# Reshaping a minibinder for an RNA phosphodiesterase

The target, an RNA 2',3'-cyclic phosphodiesterase from Clostridiaceae: MVKIRIFIAIDFDKSTKSYLQDIKNKLEYYSFKGHFTHEENFHLTLQFIGELQADNIPNLIKSLQECISKHNAFNLSLDKLGGFKKGDSKLMWIGLEHNEKLMRIYEELFLTLKHAKIAFDEKPLKPHITLGRQITLKKEISELINILPIDKLIIPVNTITLMESKQVNGKLKYVSLATFPLNN

The starting binder, 63 residues long: MFDIKFFYESNKFKSDIDFLDSLREIAKKEGADYFDLDEFEEFFEEMGDEEMADAFYEFLYEL

Predicted structure:
């Protein structure tokens, strides 16, 4: 039985990923070291599932299609640079302004996975876009927020994506298994 | 110090979520400083599972 590692996410278009890359490059300038997200991998996670038997993927796709097709497209807006710290090491991210449509989709995805009896991370969603982990900063996070202001970029969300995490030639890659359109 | 590779290999968790939740329970009992995050980062990188790393680090911060 083949297992694959999956999560449900909002993927971004090229222009959005380019903007996030520019912010990440500035953050790298203010960092001694870290493990930074590759431009092509920028995303917003909605549900972490982890390993699932590949045989279960077709039924999951069907359930996700039914759930997601009931929701309308919406816009996200970037918020501020932020971080979580443990000792000297940081998880750094860009926040998102509160969005009720996003949270309703998250809640319906939660119920869909519960009804499908699929194990998933049930921790409440705190929307964010990871820039990097294990980052050692040259400045305090509060200083960086002032130096690296984030444009309130409006990001249209027209699809939700089921992603596979895999190692390809020693590099982490996210591969789309399915894309689910929202209503317009 | 907590040995994440030994913990993972010895326990044969049924799912990545059971593993993650077990780590969270240890963190609640022992506190955030109990873990060597450099060792954790290496482990998660070998697994190819940065989503689990993000989920666990976020949990630690909220303790």
């Amino acid at each position: 039985m083949v297992k694959i590692r999956i999560f449900i996410a909002i993927d971004f278009d090229k222009s959005t990923k380019s903007y996030l890359q520019d912010i990440k490059n500035k953050l790298e300038y203010y960092s001694f070291k870290g493990h930074f997200t590759h431009e092509e991998n920028f995303h917003l996670t909605l549900q972490f599932i982890g390993e699932l038997q590949a045989d279960n993927i077709p039924n999951l796709i069907k359930s996700l299609q039914e759930c997601i097709s009931k929701h309308n497209a919406f816009n996200l807006s970037l918020d501020k640079l932020g971080g979580f710290k443990k000792g000297d090491s940081k998880l750094m991210w860009i926040g998102l302004e509160h969005n009720e449509k996003l949270m309703r989709i998250y809640e319906e995805l939660f119920l869909t996975l519960k009804h499908a009896k699929i194990a998933f991370d049930e921790k409440p969603l705190k929307p964010h876009i990871t820039l990097g982990r294990q980052i050692t900063l040259k400045k305090e996070i509060s200083e960086l927020i002032n130096i690296l202001p984030i444009d309130k970029l409006i990001i249209p969300v027209n699809t939700i994506t089921l992603m596979e995490s895999k190692q390809v030639n020693g590099k982490l890659k996210y591969v789309s298994l399915a894309t689910f359109p929202l209503n317009n | 110090m907590f040995d994440i590779k030994f913990f993972y290999e010895s326990n044969k968790f049924k799912s990545d979520i059971d593993f993650l939740d077990s780590l969270r329970e240890i963190a609640k009992k022992e506190g955030a400083d109990y873990f060597d995050l450099d060792e954790f980062e290496e482990f998660f990188e070998e697994m190819g599972d940065e989503e689990m790393a993000d989920a666990f680090y976020e949990f630690l911060y909220e303790l």

The site spans several target strands and their neighboring loops. It offers aromatic side chains such as F7, F48 and F84, the polar H43 and T45, the acidic D121, and positive charges at R5, K123, K126 and R133. The binder meets it mainly with helices 2, 3 and 4.

Every structure and outcome here comes from computation, and none from experiment. Each trial modifies the current lead, the best design so far, and is compared with it. Replacements are always in the binder.

## Trial 1: What comes of R to N at position 24, L to P at 37, E to A at 51 and A to M at 55?

This variant underperforms in silico. In helix 2, N24 gives up the salt bridge to the target's D121. In helix 4, A51 cannot hydrogen-bond to the target's H43 and T45 as glutamate does. P37 keeps its backbone bond and M55 reaches the target's F48, but the polar losses probably outweigh that gain.

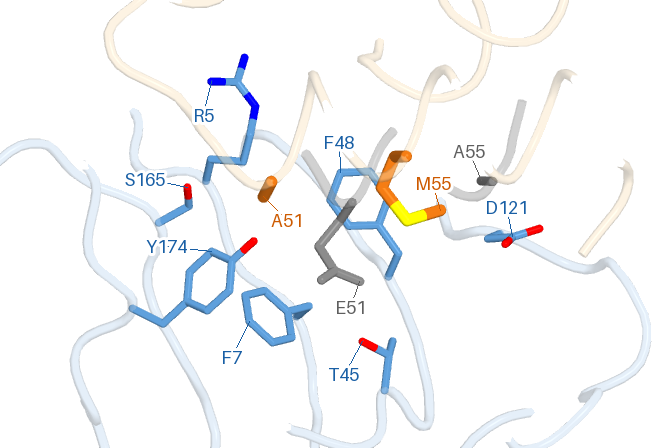
E to A at position 51 and A to M at 55 near the target's T45 and F48, with old side chains gray, new ones orange and target residues blue. The close-ups each come from a single predicted structure, whose polar contacts are dashed; a bond that most other predictions lack is treated as absent in the text.

## Trial 2: How about D to Q at position 16, D to Y at 38, D to F at 54 and A to N at 55?

The result is a far poorer predicted binder, with no reliable placement on the target. In the lead, the replaced aspartates engage the target's R5, Q134, T130 and R133, while A55 contributes little. Removing so much negative charge opposite arginines may be responsible.

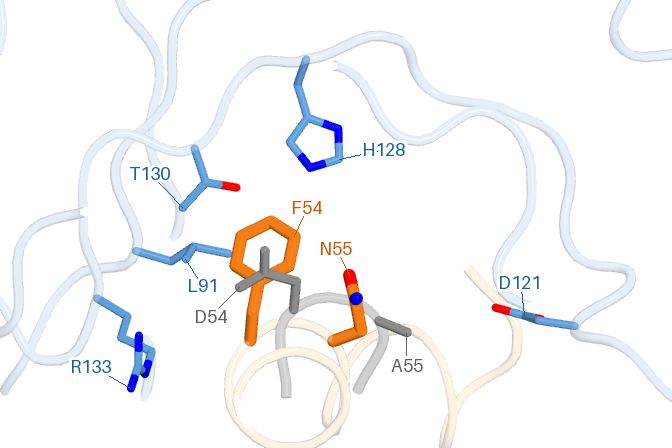
D to F at position 54 and A to N at 55, with the target's H128, T130 and R133.

## Trial 3: What do R to L at position 24 and L to F at 37 do?

They are expected to reduce affinity sharply. The modelled pose is too uncertain to read new contacts from. Leucine cannot reproduce R24's salt bridge to the target's D121, though the larger residue at 37, in helix 3, could also contribute.

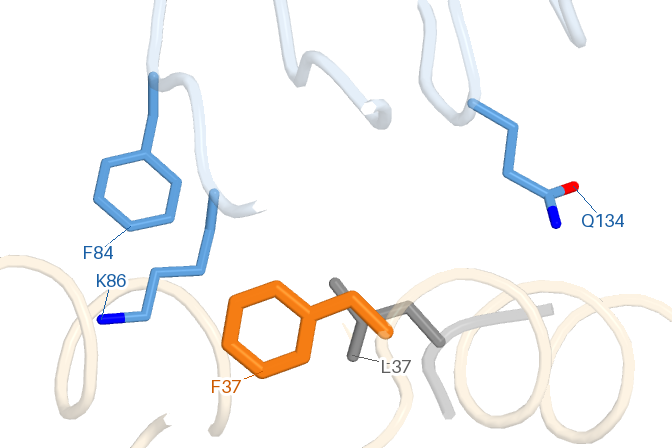
L to F at position 37 beside the target's F84, K86 and Q134.

## Trial 4: What follows from L to Y at position 20 and G to A at 48?

The design underperforms badly in silico. L20, in helix 2, rests against the target's F48, whereas tyrosine contacts D121 instead. A48 gains contacts with the target's S165, K166 and Q167, but may strain a binder loop that relies on glycine's flexibility.

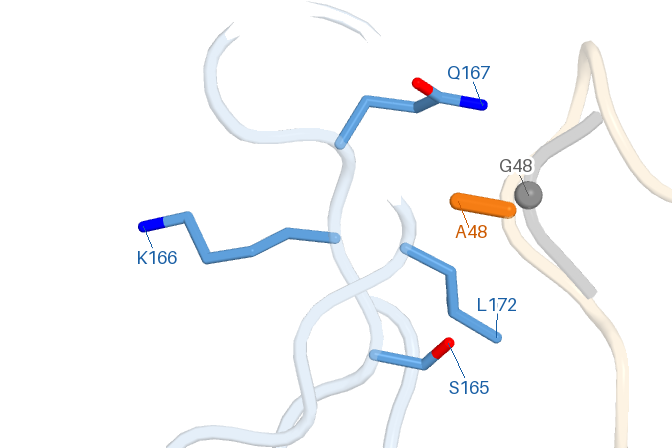
G to A at position 48 next to the target's S165, K166 and Q167.

## Trial 5: How do D to S at position 54 and E to L at 62 fare?

This pair is expected to give a weaker binder. Both sit in helix 4. Serine loses aspartate's bonds to the target's T130 and R133, and leucine trades salt bridges with K123 and K126 for packing on F84. The new contacts apparently fail to repay those losses.

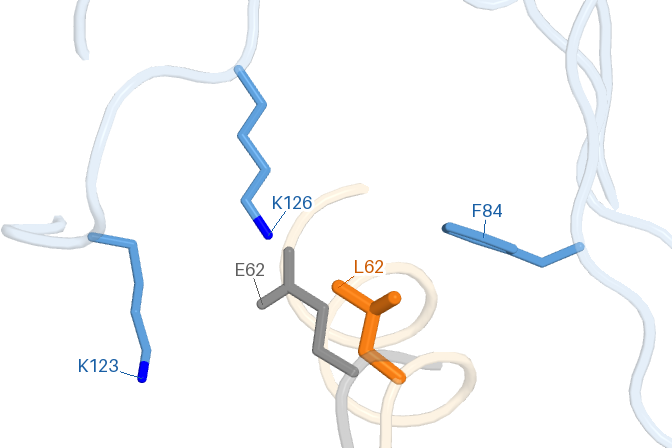
E to L at position 62 among the target's F84, K123 and K126.

## Trial 6: What happens with S to N at position 15 and M to L at 47?

The variant outperforms the starting design in silico and becomes the current lead. Loop residue 15 only grazes the target's A119, before and after. L47, in helix 3, still lies against the target's R5 but lacks methionine's backbone hydrogen bond to it. These contacts do not explain the gain.

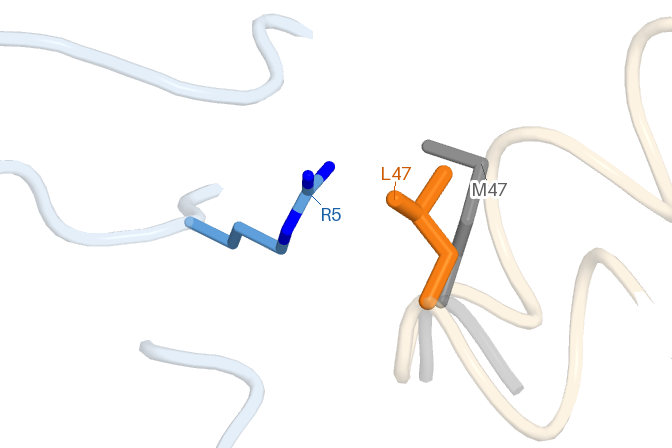
M to L at position 47 beside the target's R5.

## Trial 7: What about L to R at position 20 and D to Y at 49?

A much weaker binder is expected. R20 leaves the target's F48 to pair with D121, and the binder's R24 loses that partner. In the loop before helix 4, Y49 touches the target's R5 but cannot form aspartate's salt bridge. The new ion pair thus seems merely to displace an old one while another disappears.

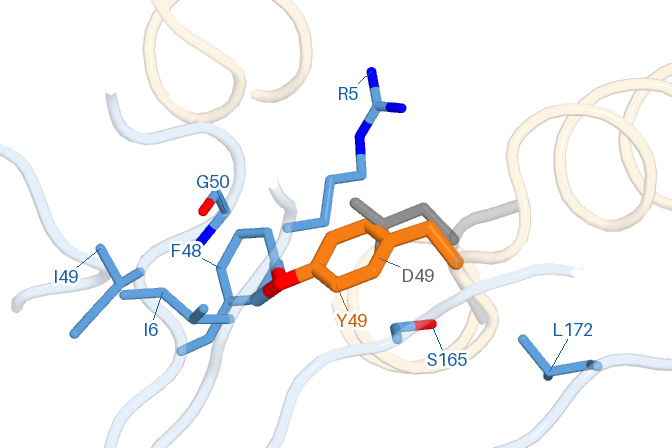
D to Y at position 49 near the target's R5 and F48.

## Trial 8: Where do D to M at position 16, R to M at 24, L to M at 37 and E to D at 50 take the design?

To a far poorer predicted binder. M16 and M24 forfeit salt bridges with the target's R5 and D121, plausibly the main cost. The other changes look milder: D50 stays paired with the target's R133, and M37 makes a backbone bond to Q134.

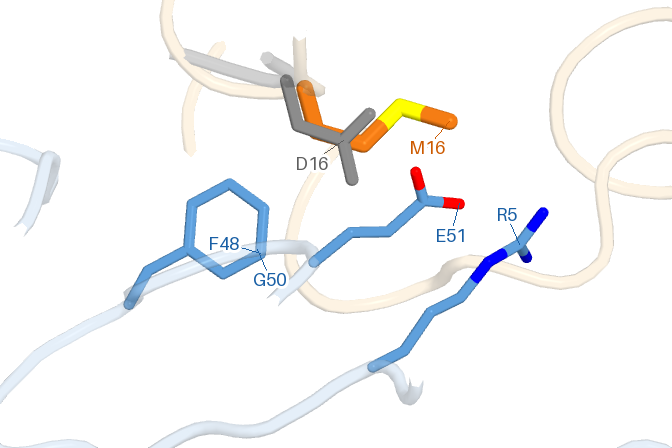
D to M at position 16 with the target's R5, G50 and E51.

## Trial 9: What results from L to F at position 20, E to I at 41, L to F at 47 and D to M at 54?

Predicted affinity falls steeply, and no trustworthy pose emerges. In the lead, E41 in helix 3 and D54 both pair with the target's R133, which their nonpolar substitutes cannot do. The phenylalanines also add bulk where leucines meet the target's F48 and R5. Either factor could matter.

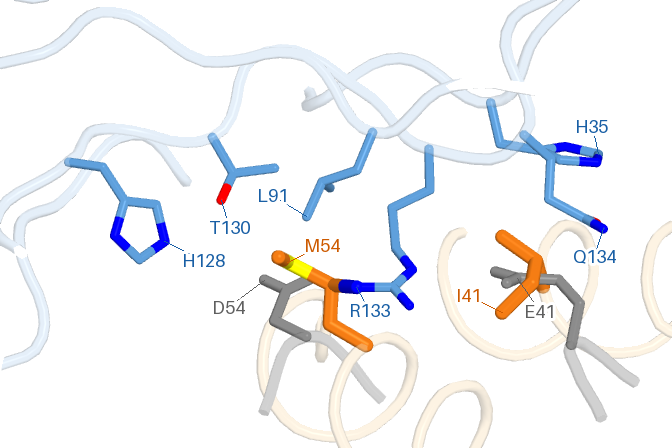
D to M at position 54 and E to I at 41 around the target's H35, T130 and R133.

## Trial 10: How does the binder take R to Y at position 24, L to F at 37, E to R at 50 and E to P at 51?

It underperforms the lead by a wide margin in silico. R50 puts a positive charge beside the target's R133, likely turning attraction into repulsion, and P51 drops the hydrogen bonds to the target's H43 and T45. Y24 holds the target's D121 without a charge, while F37 leans on K86.

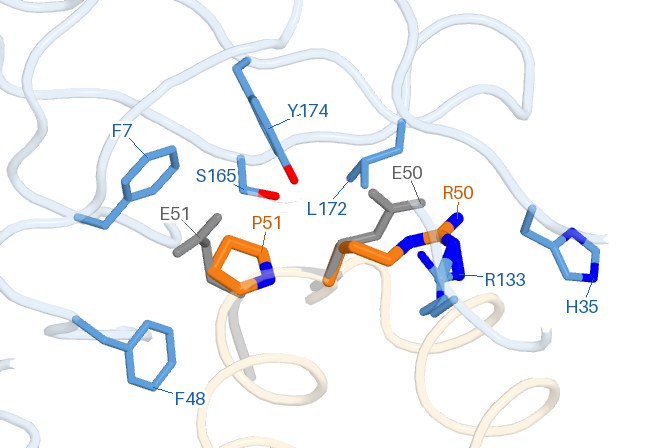
E to P at position 51 and E to R at 50 near the target's F7, F48 and R133.

## Trial 11: What is the effect of D to L at position 54, E to K at 58 and F to L at 59?

These helix 4 replacements are expected to reduce affinity greatly. L54 and K58 find the target's T130 and H128 but surrender salt bridges to R133 and K123, and L59 largely withdraws from K123. An added lysine probably suits this positively charged patch poorly.

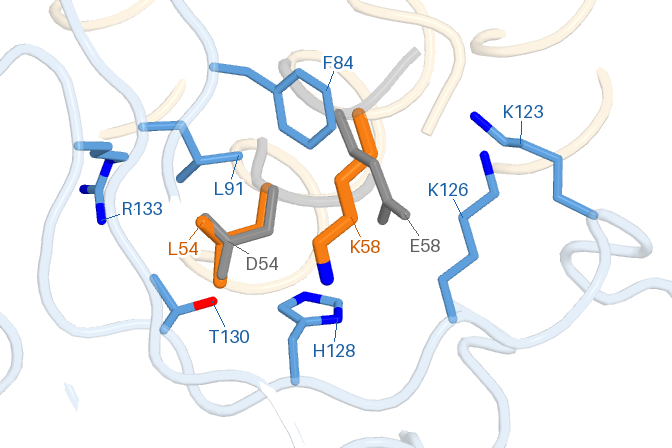
E to K at position 58 and D to L at 54, with the target's K123, H128, T130 and R133.

## Trial 12: What do L to D at position 47, E to K at 50, D to Y at 54 and E to N at 58 bring?

They give a much poorer predicted binder whose placement is uncertain. Helix 4 loses acids that pair with the target's R133 and K123, and position 50 again turns positive, a likely mismatch. Position 47 also loses the leucine that lies against the target's R5.

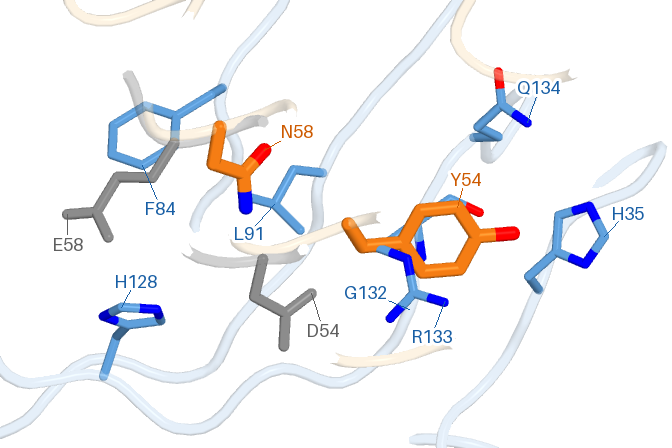
E to N at position 58 and D to Y at 54, laid onto the earlier design's pose near the target's H128 and R133.

## Trial 13: How do L to Q at position 20, L to F at 47 and E to Q at 51 play out?

In silico, the variant underperforms heavily. Yet Q20 still touches the target's F48, F47 still meets R5, and Q51 keeps the hydrogen bonds to H43 and T45. The contacts offer little explanation, though the missing negative charge at 51 is one candidate.

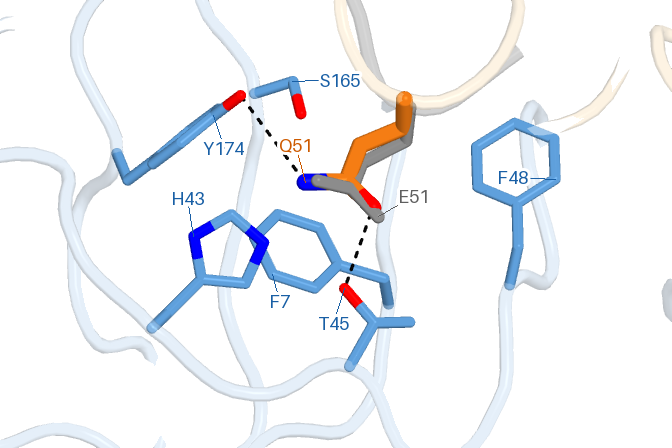
E to Q at position 51 with the target's F7, H43, T45 and Y174.

## Trial 14: What comes of D to E at position 18, L to W at 37, E to D at 50 and M to L at 52?

Together they are expected to enhance affinity, and this becomes the current lead. Where leucine makes only glancing contact, tryptophan packs against the target's K86 and Q134 and bonds to Q134 through its backbone. D50 keeps the target's R133 and adds a hydrogen bond to Y174. L52 stays on the target's F48, and position 18 has no lasting contact. Broader packing may help, but no replacement can be credited alone.

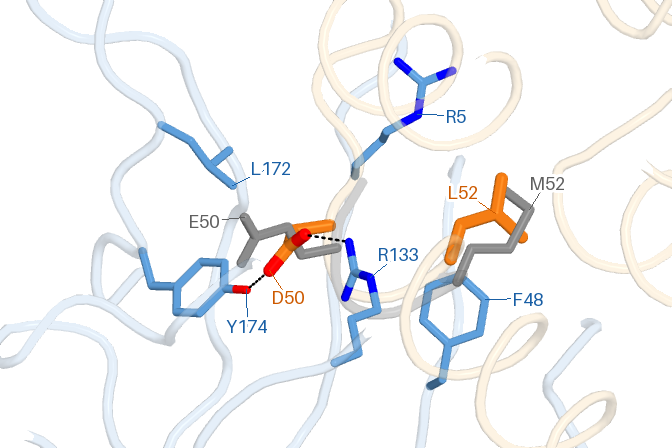
E to D at position 50 and M to L at 52 beside the target's F48, R133 and Y174.

## Trial 15: What happens with D to Q at position 16 and L to W at 52?

This design is expected to be a far weaker binder. Q16 retains the hydrogen bond to the backbone of the target's E51 but loses the salt bridge with R5, suggesting that charge matters here. W52 meets the target's F48 just as leucine does, so its extra bulk finds no new partner.

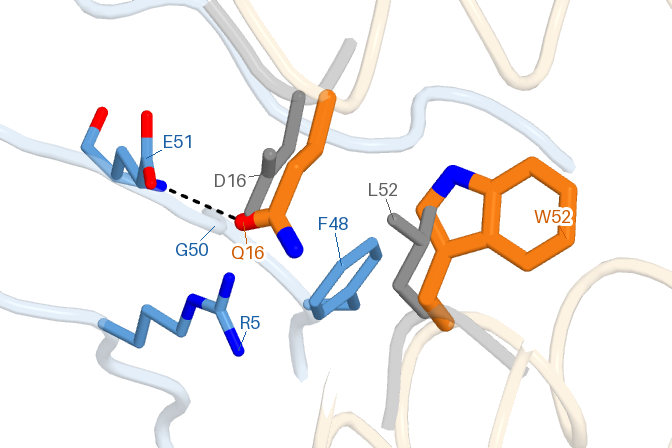
D to Q at position 16 and L to W at 52 near the target's R5, F48 and E51.

## Trial 16: How about D to I at position 16, I to T at 17 and L to I at 20?

Modelled affinity drops a long way. I16 cannot pair with the target's R5, the smaller T17 loses F48 and A119, and I20 makes no steady contact. Helix 2 seems to lose both an electrostatic anchor and much of its hydrophobic fit.

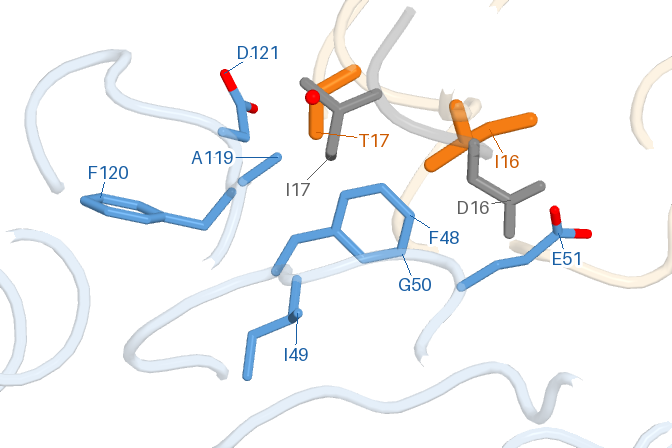
I to T at position 17 and D to I at 16, with the target's F48, G50 and F120.

## Trial 17: What follows from E to D at position 45, D to H at 54 and E to M at 58?

The variant is a better predicted binder and takes over as the current lead. H54 exchanges the salt bridge with the target's R133 for hydrogen bonds to H128 and T130 and packing on L91. M58 gives up a hydrogen bond to the target's H128 and lies along L91, K126 and H128. In helix 3, D45 makes a backbone bond to the target's Q167. Close fit may matter more than charge at 54 and 58, although these replacements are not tested separately.

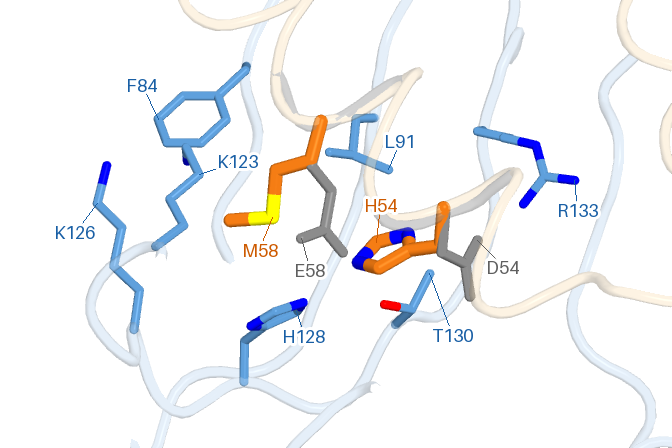
E to M at position 58 and D to H at 54 against the target's L91, H128 and T130.

## Trial 18: What do K to V at position 14 and E to R at 51 do?

They are expected to weaken binding considerably. Loop residue V14 gains a backbone bond to the target's K3. R51 still reaches the target's F7, F48 and T45 but loses the hydrogen bond to H43, so the charge reversal is the likelier cause.

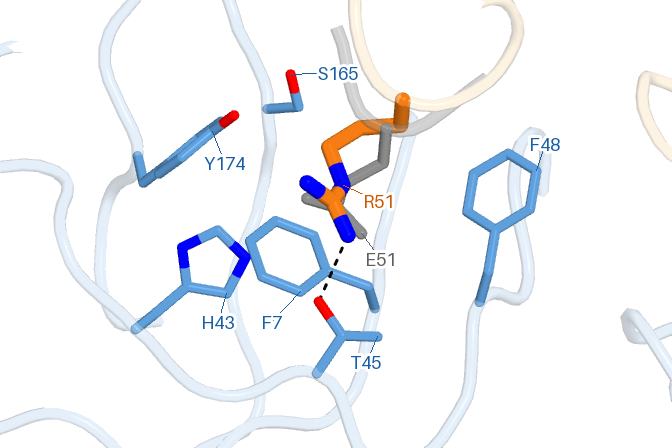
E to R at position 51 among the target's F7, H43, T45 and F48.

## The resulting design

The best design comes from trial 17 and also carries the replacements of trials 6 and 14. It far outperforms the start in silico, with a confidently predicted interface.

Its sequence: MFDIKFFYESNKFKNDIEFLDSLREIAKKEGADYFDWDEFEEFFDELGDDELAHAFYMFLYEL

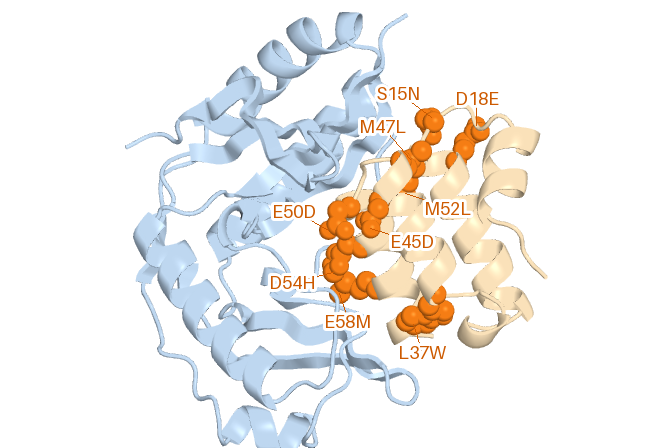
The whole final complex, with the target pale blue, the binder pale orange and side chains that differ from the start as orange spheres.

## What this target wants from a binder

Because replacements come in groups, preferences at single positions are inferences. The predictions favor acids at binder positions 16 and 49 for the target's R5, at 41 and 50 for R133, and at 62 for K123 and K126. They favor arginine at 24 opposite the target's D121, and glutamate at 51 for its H43 and T45.

For packing, they favor the binder's I17, L20 and L52 around the target's F48, L47 against R5, and W37 between K86 and Q134. Along helix 4, the binder's H54 and M58 fit the target's L91 and H128, while Y61, never varied, spreads across F84 and its neighbors.

The predictions argue against neutralizing binder positions 16, 24 or 51, placing positive charge at 50, 51 or 58, and substituting aromatic rings at 20, 47, 49 or 52. They accept giving up the salt bridge at 54 only in the design where histidine supplies both hydrogen bonds and packing in return.